# Reading a nanobody interface on a Facklamia DUF1659 protein

Our target was a DUF1659 domain-containing protein from Facklamia, possibly a single domain of it: MSQKTFKSGRLSLKSLDPESKKTSSVSLNGLTETATVDQVQGVKAAIDNLLDIPSQTVEGVYTYQFN

The starting binder was this nanobody: EVQLVESGGGLVQPGGSLRLSCAASGFTPGRYIYGWFRQAPGQEREFVAAILWSSGKTDYSDSAEGRFTISRDNAKNTVYLQMNSLKPEDTGVYFCARMKLDPGDGSSDVWGQGTQVTVSS

Co-folded model of the target and the binder:
């Protein structure tokens, strides 16, 4: 029987230092399929307050297995 | 490898205080953010507080601001969450997480097992 099975999710925050042109990232495992945009933006805001350069993008990276 | 072990949870009356500890084992070099999250039954994990290990800079959720304090002890590789003026709404399992900045060869974030906090009369 064919099915799509959720395996994992990871939140990835990315920023670019405009002076040095260097990129950086912060990642957090445990992102669920049910996480809302509001929950994700809340985590982003909290982490950005700690960074010298706030993240410009936030991404969810999900892995699924097809059986 | 790195493990995070939370402790300090328990049963407390409204208005009471608890101090949670998050001890990190297996030190590795790098820049890290430590965070406290909590999870009430039937809900997703909710951000509570975070600290940038290198500078000690902190941030808090609206619900934690003014009542909770996150701090660190470099010598013990431990992060603390001092919780004051506890309310029944603070009940849940509290998790410590470590987030690596600029992981280089792949992200290595870590979660602890959680410690139960129950605020009830």

Residues are numbered sequentially along each chain, without an antibody numbering scheme. Every structure and binding outcome I describe was computed, and none was measured.

Let me begin with the site. On the target, it took in a helix bearing Ala46, Ile47, Asn49 and Leu50, a strand running from Thr23 to Asn29, and a loop with Thr32 and Thr34. The nanobody's CDR1 and CDR2 loops faced the helix, CDR3 lay along the strand, and framework residues reached all three parts.

Each round made one or more swaps in the best design so far, which I will call the template.

## CDR1, CDR2 and the target helix

Round 1 was p.Thr58Phe, and it outperformed the starting design in silico. This CDR2 position only grazed target Leu50, whether it held threonine or phenylalanine. Elsewhere, binder Met99 gained packing against target Val26, so the benefit may have been indirect, but the local contacts did not explain it. Phe58 was carried forward.

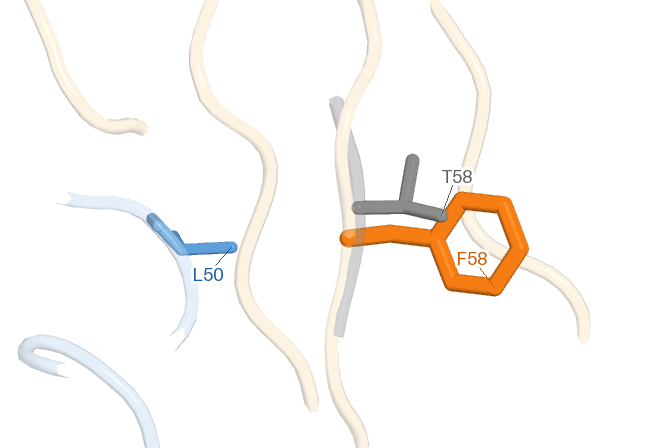
The p.Thr58Phe swap beside target Leu50, with the old side chain in gray, the new one in orange and the target in blue. The close-ups each come from a single predicted structure, whose polar contacts are dashed; some don't hold up in repeat predictions, and the text doesn't count them.

Round 2, p.Ile33Leu, was far inferior by the score. In the template, Ile33 of CDR1 rested against target Leu50, whereas the variant could not be placed on the target with confidence. The two side chains are equal in size and similarly greasy, so I suspect that the position of the branch mattered.

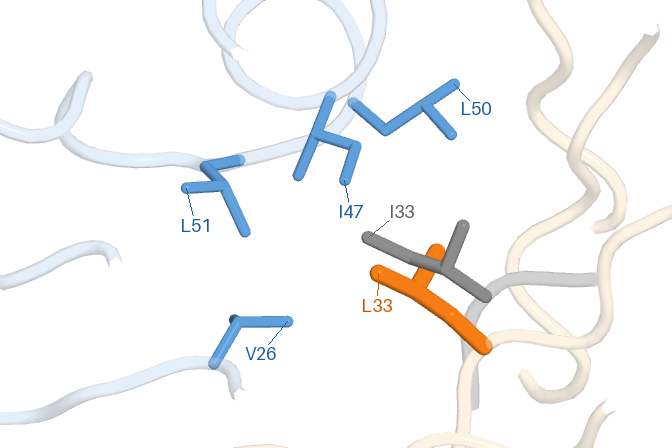
The p.Ile33Leu swap among target Val26, Ile47, Leu50 and Leu51.

In round 3, p.Ile51Thr was predicted to bind more weakly, and the template stood. Both side chains made only glancing contact with target Leu50, so the interface offered no clear reason. A smaller, polar residue may have given CDR2 less internal support.

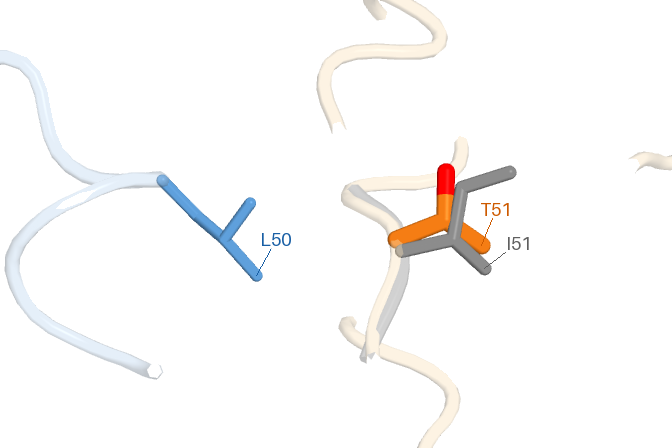
The p.Ile51Thr swap near target Leu50.

Round 4 tried p.Ala50Trp, which underperformed by a wide margin in silico. Binder Ala50 had just brushed the target's Leu50, and with tryptophan no reliable complex emerged. The likely reading is that an indole ring needed more room than there was beside the helix.

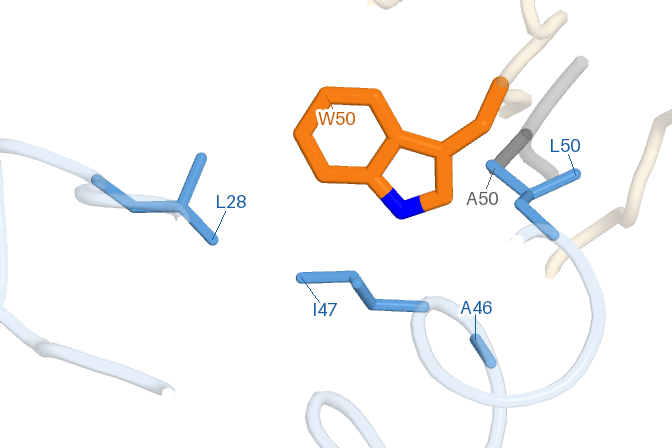
The p.Ala50Trp swap with target Leu28, Ala46, Ile47 and Leu50.

Round 5, p.Asp59Ile, was predicted to bind far more weakly. Binder Asp59 had packed against target Ala46 and Asn49 and formed a hydrogen bond to that asparagine. An isoleucine side chain cannot make such a bond, which plausibly explains the loss, although the variant's placement was too uncertain to inspect.

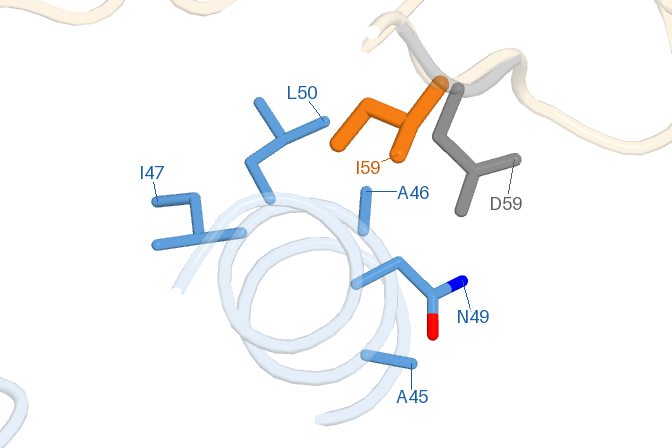
The p.Asp59Ile variant laid onto the template's pose, with target Ala45, Ala46, Ile47, Asn49 and Leu50.

With p.Ile33Met in round 6, the design was far inferior by the score. Where isoleucine had leaned on target Leu50, methionine yielded no trustworthy binding arrangement. Taken with the leucine result, this suggested that being hydrophobic was not enough here, and that isoleucine's stiffer, beta-branched shape counted. The template still carried only p.Thr58Phe.

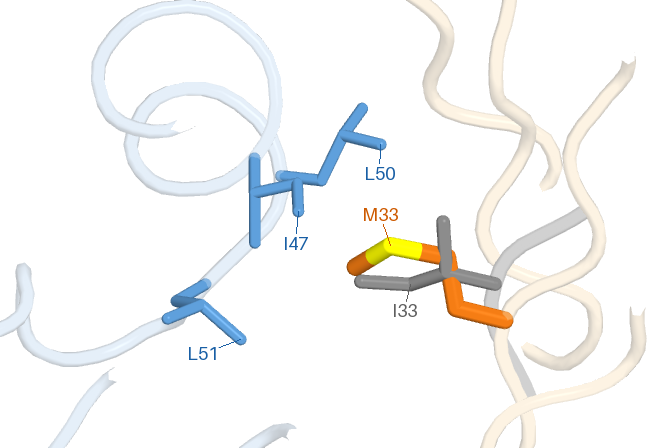
The p.Ile33Met swap facing target Ile47, Leu50 and Leu51.

## Around target Asn29 and Leu50

Round 7 took us to CDR3 with p.Asp109Ser, which was predicted to bind far more tightly and became the template. The aspartate had packed against target Leu28 and Asn29, hydrogen bonding to both the backbone and side chain of Asn29. Serine kept those bonds and the Leu28 contact, gave up packing on Asn29, and added a bond to it from its own backbone. My inference is that a small, neutral hydroxyl met this polar spot without the cost of partly burying a charge.

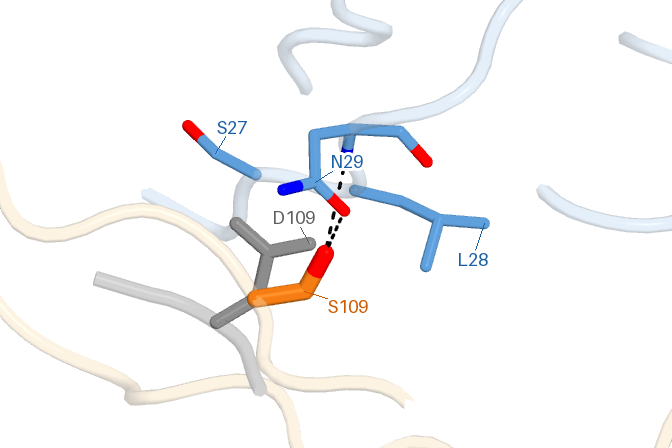
The p.Asp109Ser swap against target Ser27, Leu28 and Asn29.

Round 8, p.Leu52Val, heavily underperformed that new template in silico. The shorter CDR2 side chain still reached target Leu50, but other contacts shifted. Binder Asp59 traded target Ala46 for Leu50, binder Met99 picked up target Ile47, and binder Ser109 lost a hydrogen bond to target Asn29. Leucine may therefore have helped set how the whole nanobody sat.

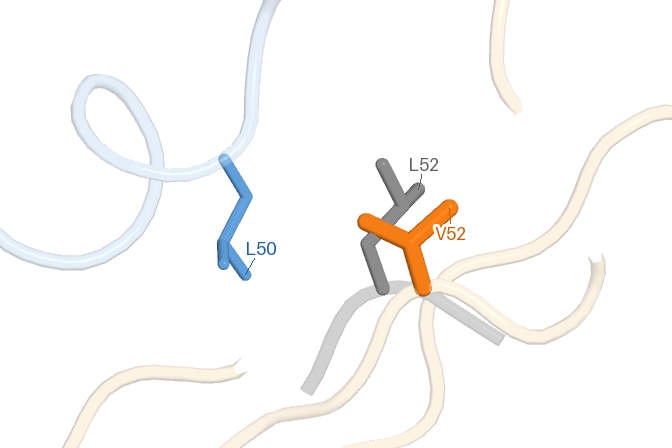
The p.Leu52Val swap next to target Leu50.

In round 9, p.Ser108Thr came out about level by the score and was not kept. Serine had skimmed target Ser27, and threonine skimmed target Arg10 and Asn29 instead. With so little contact, an extra methyl group apparently had little to contribute.

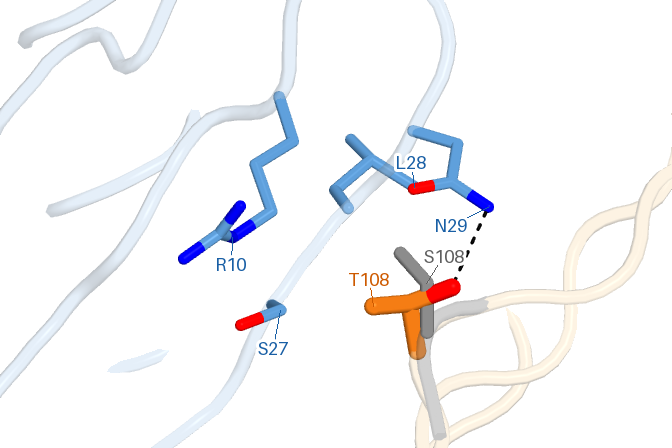
The p.Ser108Thr swap with target Arg10, Ser27, Leu28 and Asn29.

Round 10 brought p.Lys57His, and predicted binding weakened. Lys57 in CDR2 had lain against target Leu50 while donating a hydrogen bond to the backbone of target Asn49. Histidine lost the bond and scarcely met Leu50. The position seemed to suit lysine's long hydrocarbon stem and polar tip, and lysine stayed.

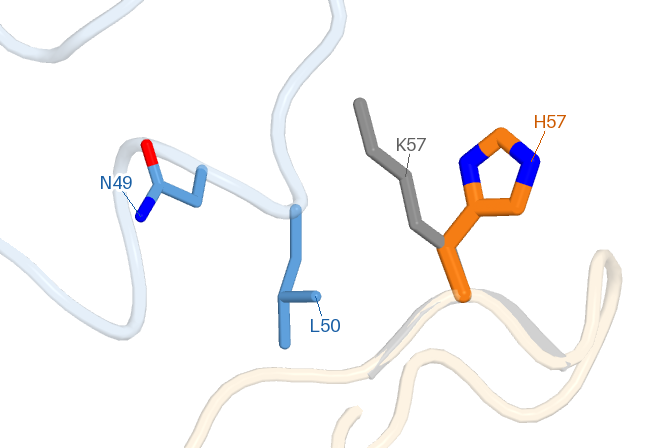
The p.Lys57His swap beside target Asn49 and Leu50.

Round 11, p.Ser108Tyr, performed much like the template in silico and was set aside. Unlike serine, the ring packed against target Arg10 and Ser27, and binder Asp102 gained a hydrogen bond to the backbone of target Ser25. Notice that added contact brought no clear advantage, for reasons the model did not reveal.

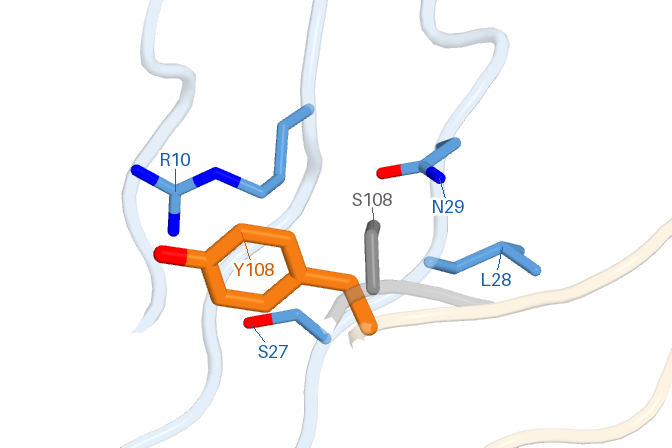
The p.Ser108Tyr swap near target Arg10, Ser27, Leu28 and Asn29.

In round 12, p.Ala50Ile left predicted binding essentially unchanged, so alanine remained. Isoleucine settled against target Ala46, Ile47 and Leu50, where alanine had hardly touched the helix. Set beside the tryptophan result, this suggested a space that tolerated a medium side chain without rewarding it.

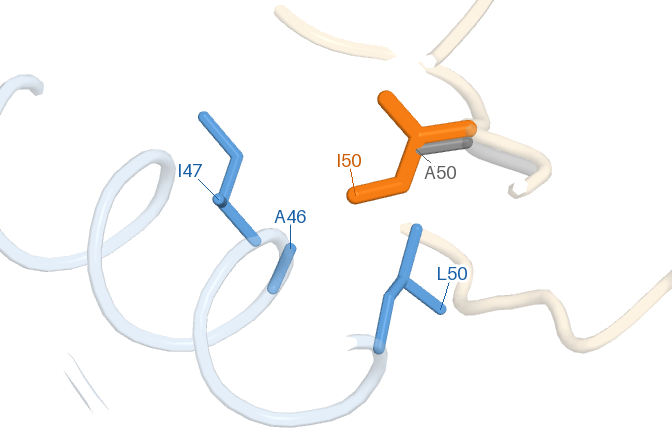
The p.Ala50Ile swap facing target Ala46, Ile47 and Leu50.

## The target strand and the neighboring helix

Round 13 was p.Asp102Ala, which was superior by the score and was carried forward. Both residues paired backbone to backbone with target Ser25, and the gains appeared farther along CDR3. Binder Gly104 formed hydrogen bonds from its backbone to target Ser25 and to the backbone of target Thr23, while binder Asp105 made a salt bridge with target Lys14. Removing the carboxylate may have let the loop lie closer along the strand.

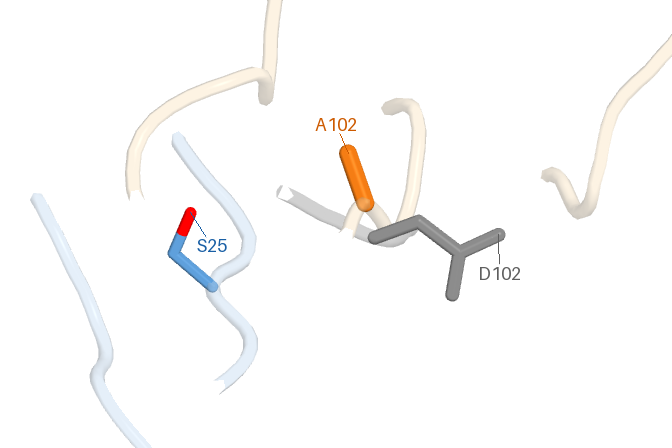
The p.Asp102Ala swap alongside target Ser25.

Round 14, p.Leu52Ile, underperformed in silico. Isoleucine preserved the contact with target Leu50, but binder Ile33 lost its own packing there, and binder Asp59 came away from target Ala46. Both beta-branched replacements at position 52 had now disturbed other contacts, which argued for keeping leucine's shape.

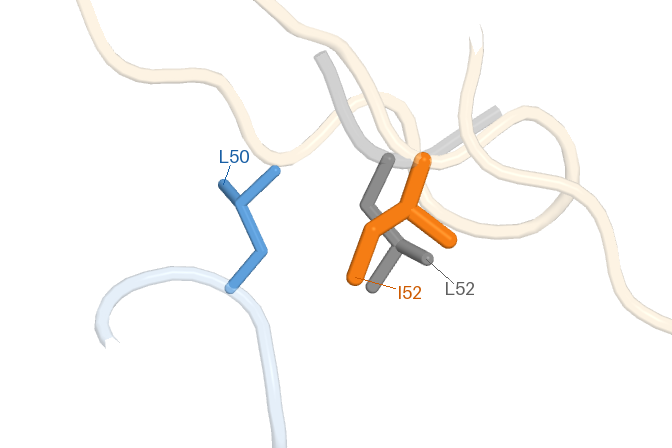
The p.Leu52Ile swap beside target Leu50.

In round 15, p.Pro103Asp was roughly tied with the template by the score and was not adopted. Proline and aspartate alike sat at the fringe of target Thr23 and Ser24, which probably explains why so different a side chain mattered so little.

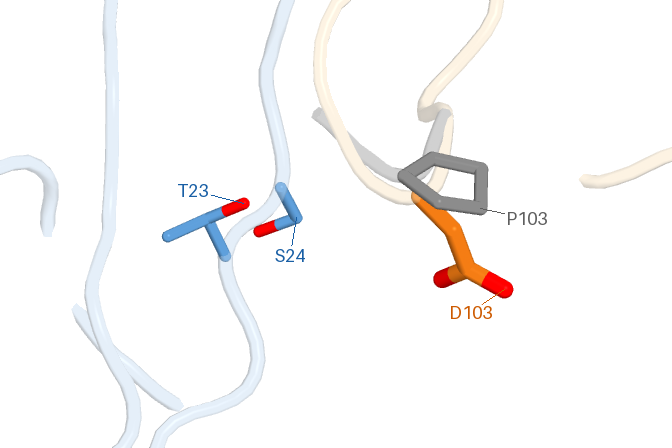
The p.Pro103Asp swap near target Thr23 and Ser24.

Round 16 tried p.Ser109Met, predicted to bind far more weakly. Methionine packed against target Leu28 and Asn29 but lost serine's hydrogen bonds to Asn29. Binder Trp111 also lost its bond to that residue's backbone, and binder Ser107 its bond to target Ser25. Across aspartate, serine and methionine, the position appeared to favor a small, uncharged hydrogen-bonding group.

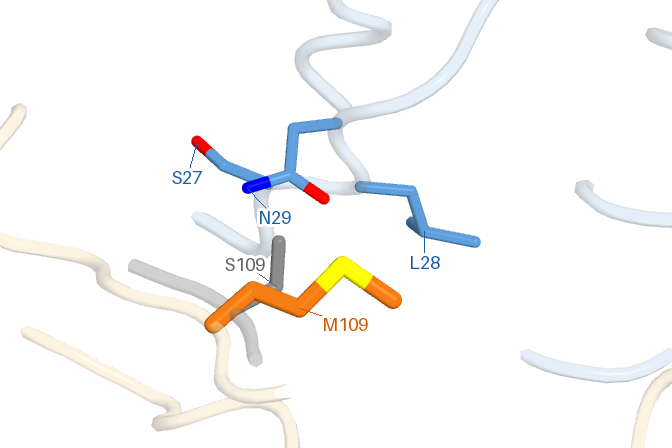
The p.Ser109Met swap against target Ser27, Leu28 and Asn29.

Round 17 paired p.Gly104Pro + p.Ser107Gly, and the result was inferior by the score. Gly104 had bonded through its backbone to target Thr23 and Ser25, whereas proline, which lacks an amide hydrogen, only brushed Thr23 and Ser24. Ser107 had hydrogen bonded to target Ser25 and Ser27 and packed against Ser25 and Val26, whereas glycine hardly reached Ser27. The salt bridge from binder Asp105 to target Lys14 disappeared too. Either swap could have been responsible, and neither was kept.

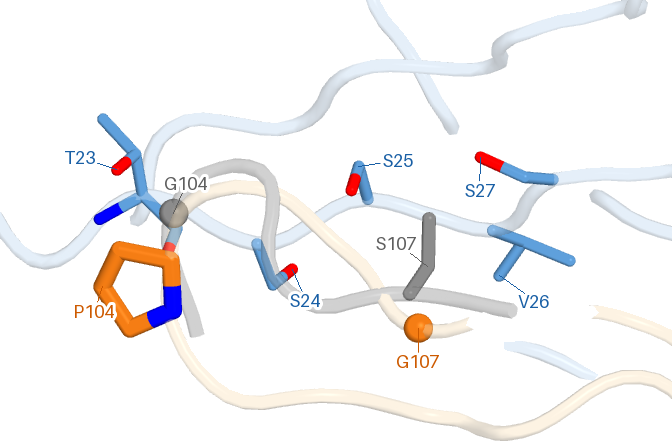
The p.Gly104Pro + p.Ser107Gly swaps along target Thr23 through Ser27.

## Between target Val26 and Leu51

Round 18 combined p.Leu101Ile + p.Ala102Leu, which outperformed the template in silico and replaced it. Position 101 still packed against target Val26 and Leu51, and position 102 kept its backbone pairing with target Ser25. Around them, binder Ile33 gained contact with target Val26, and the backbone of binder Gly106 bonded to target Ser25. Binder Ser107 left target Ser25 and Val26 to rest against Arg10. The loop seemed to have reseated itself, but we cannot credit either swap alone.

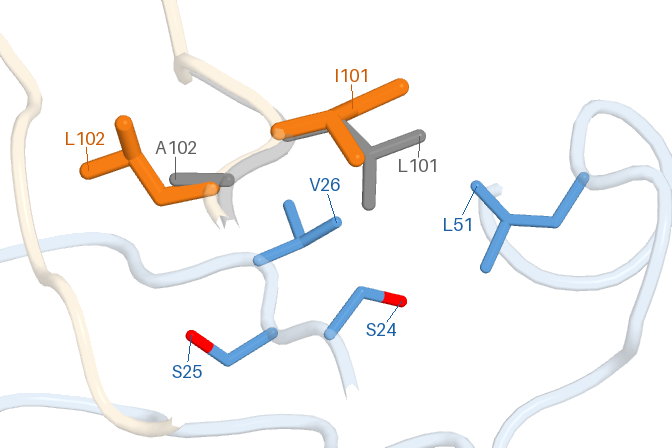
The p.Leu101Ile + p.Ala102Leu swaps with target Ser24, Ser25, Val26 and Leu51.

Round 19, p.Ile33Leu + p.Pro103Leu, was predicted to bind more weakly. This time Leu33 held the same target partners as isoleucine, Val26 and Leu50, while position 103 stayed at the edge of target Thr23 and Ser24. Binder Leu52, however, lost its packing against target Leu50. The earlier single swaps make position 33 my suspect, though this pair did not isolate it.

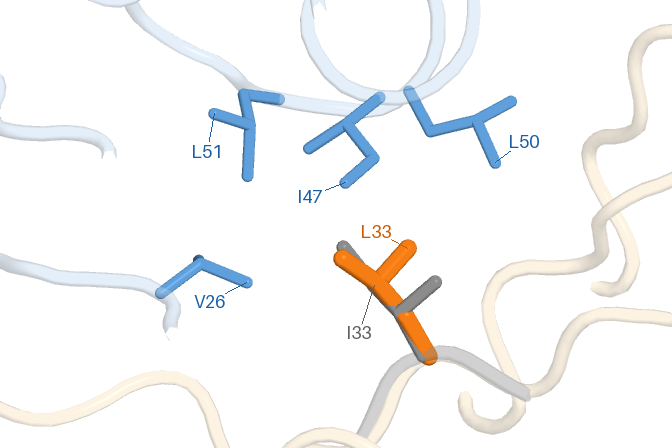
The p.Ile33Leu swap amid target Val26, Ile47, Leu50 and Leu51.

## The interface as a whole

The best design overall came from round 18: EVQLVESGGGLVQPGGSLRLSCAASGFTPGRYIYGWFRQAPGQEREFVAAILWSSGKFDYSDSAEGRFTISRDNAKNTVYLQMNSLKPEDTGVYFCARMKILPGDGSSSVWGQGTQVTVSS

Relative to the start, it carried p.Thr58Phe + p.Leu101Ile + p.Asp102Leu + p.Asp109Ser. It was far superior by the score, and its interface was predicted with confidence.

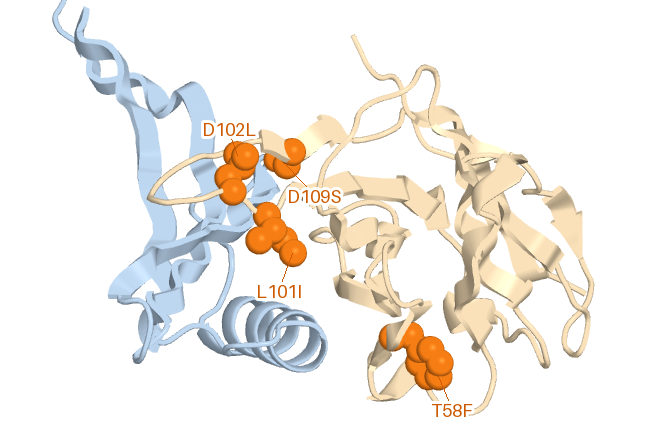
The final complex, with the target in pale blue, the binder in pale orange and the side chains that differ from the start as orange spheres.

So what did this target want from a binder? At the helix, the predictions favored precisely shaped hydrophobic side chains around target Leu50, with isoleucine at binder position 33 and leucine at 52. Beside them, they favored Lys57 and Asp59 as hydrogen-bond partners for target Asn49. Binder Ile51 and Phe58 were also preferred, despite little direct contact.

At the strand, they favored a CDR3 backbone free to pair with target Thr23 and Ser25, an uncharged residue at binder position 102, and above all a small hydroxyl at 109, facing target Asn29. In the best model, binder Met99 and Ile101 covered target Val26, and binder Asp105 met target Lys14. The framework added Phe37 and Trp111 on target Leu28, Phe47 on target Ala46, and Glu44 bonding to target Thr32 and Thr34, although those framework positions were never varied.

The predictions argued against reshaping the binder's side chains at 33 or 52, placing something as large as tryptophan at 50, giving up the hydrogen bonds at 57, 59 or 109, and combining proline at 104 with glycine at 107. They were indifferent to the single swaps at 103 and 108, and extra packing at 50 or 108 earned no clear gain in predicted binding.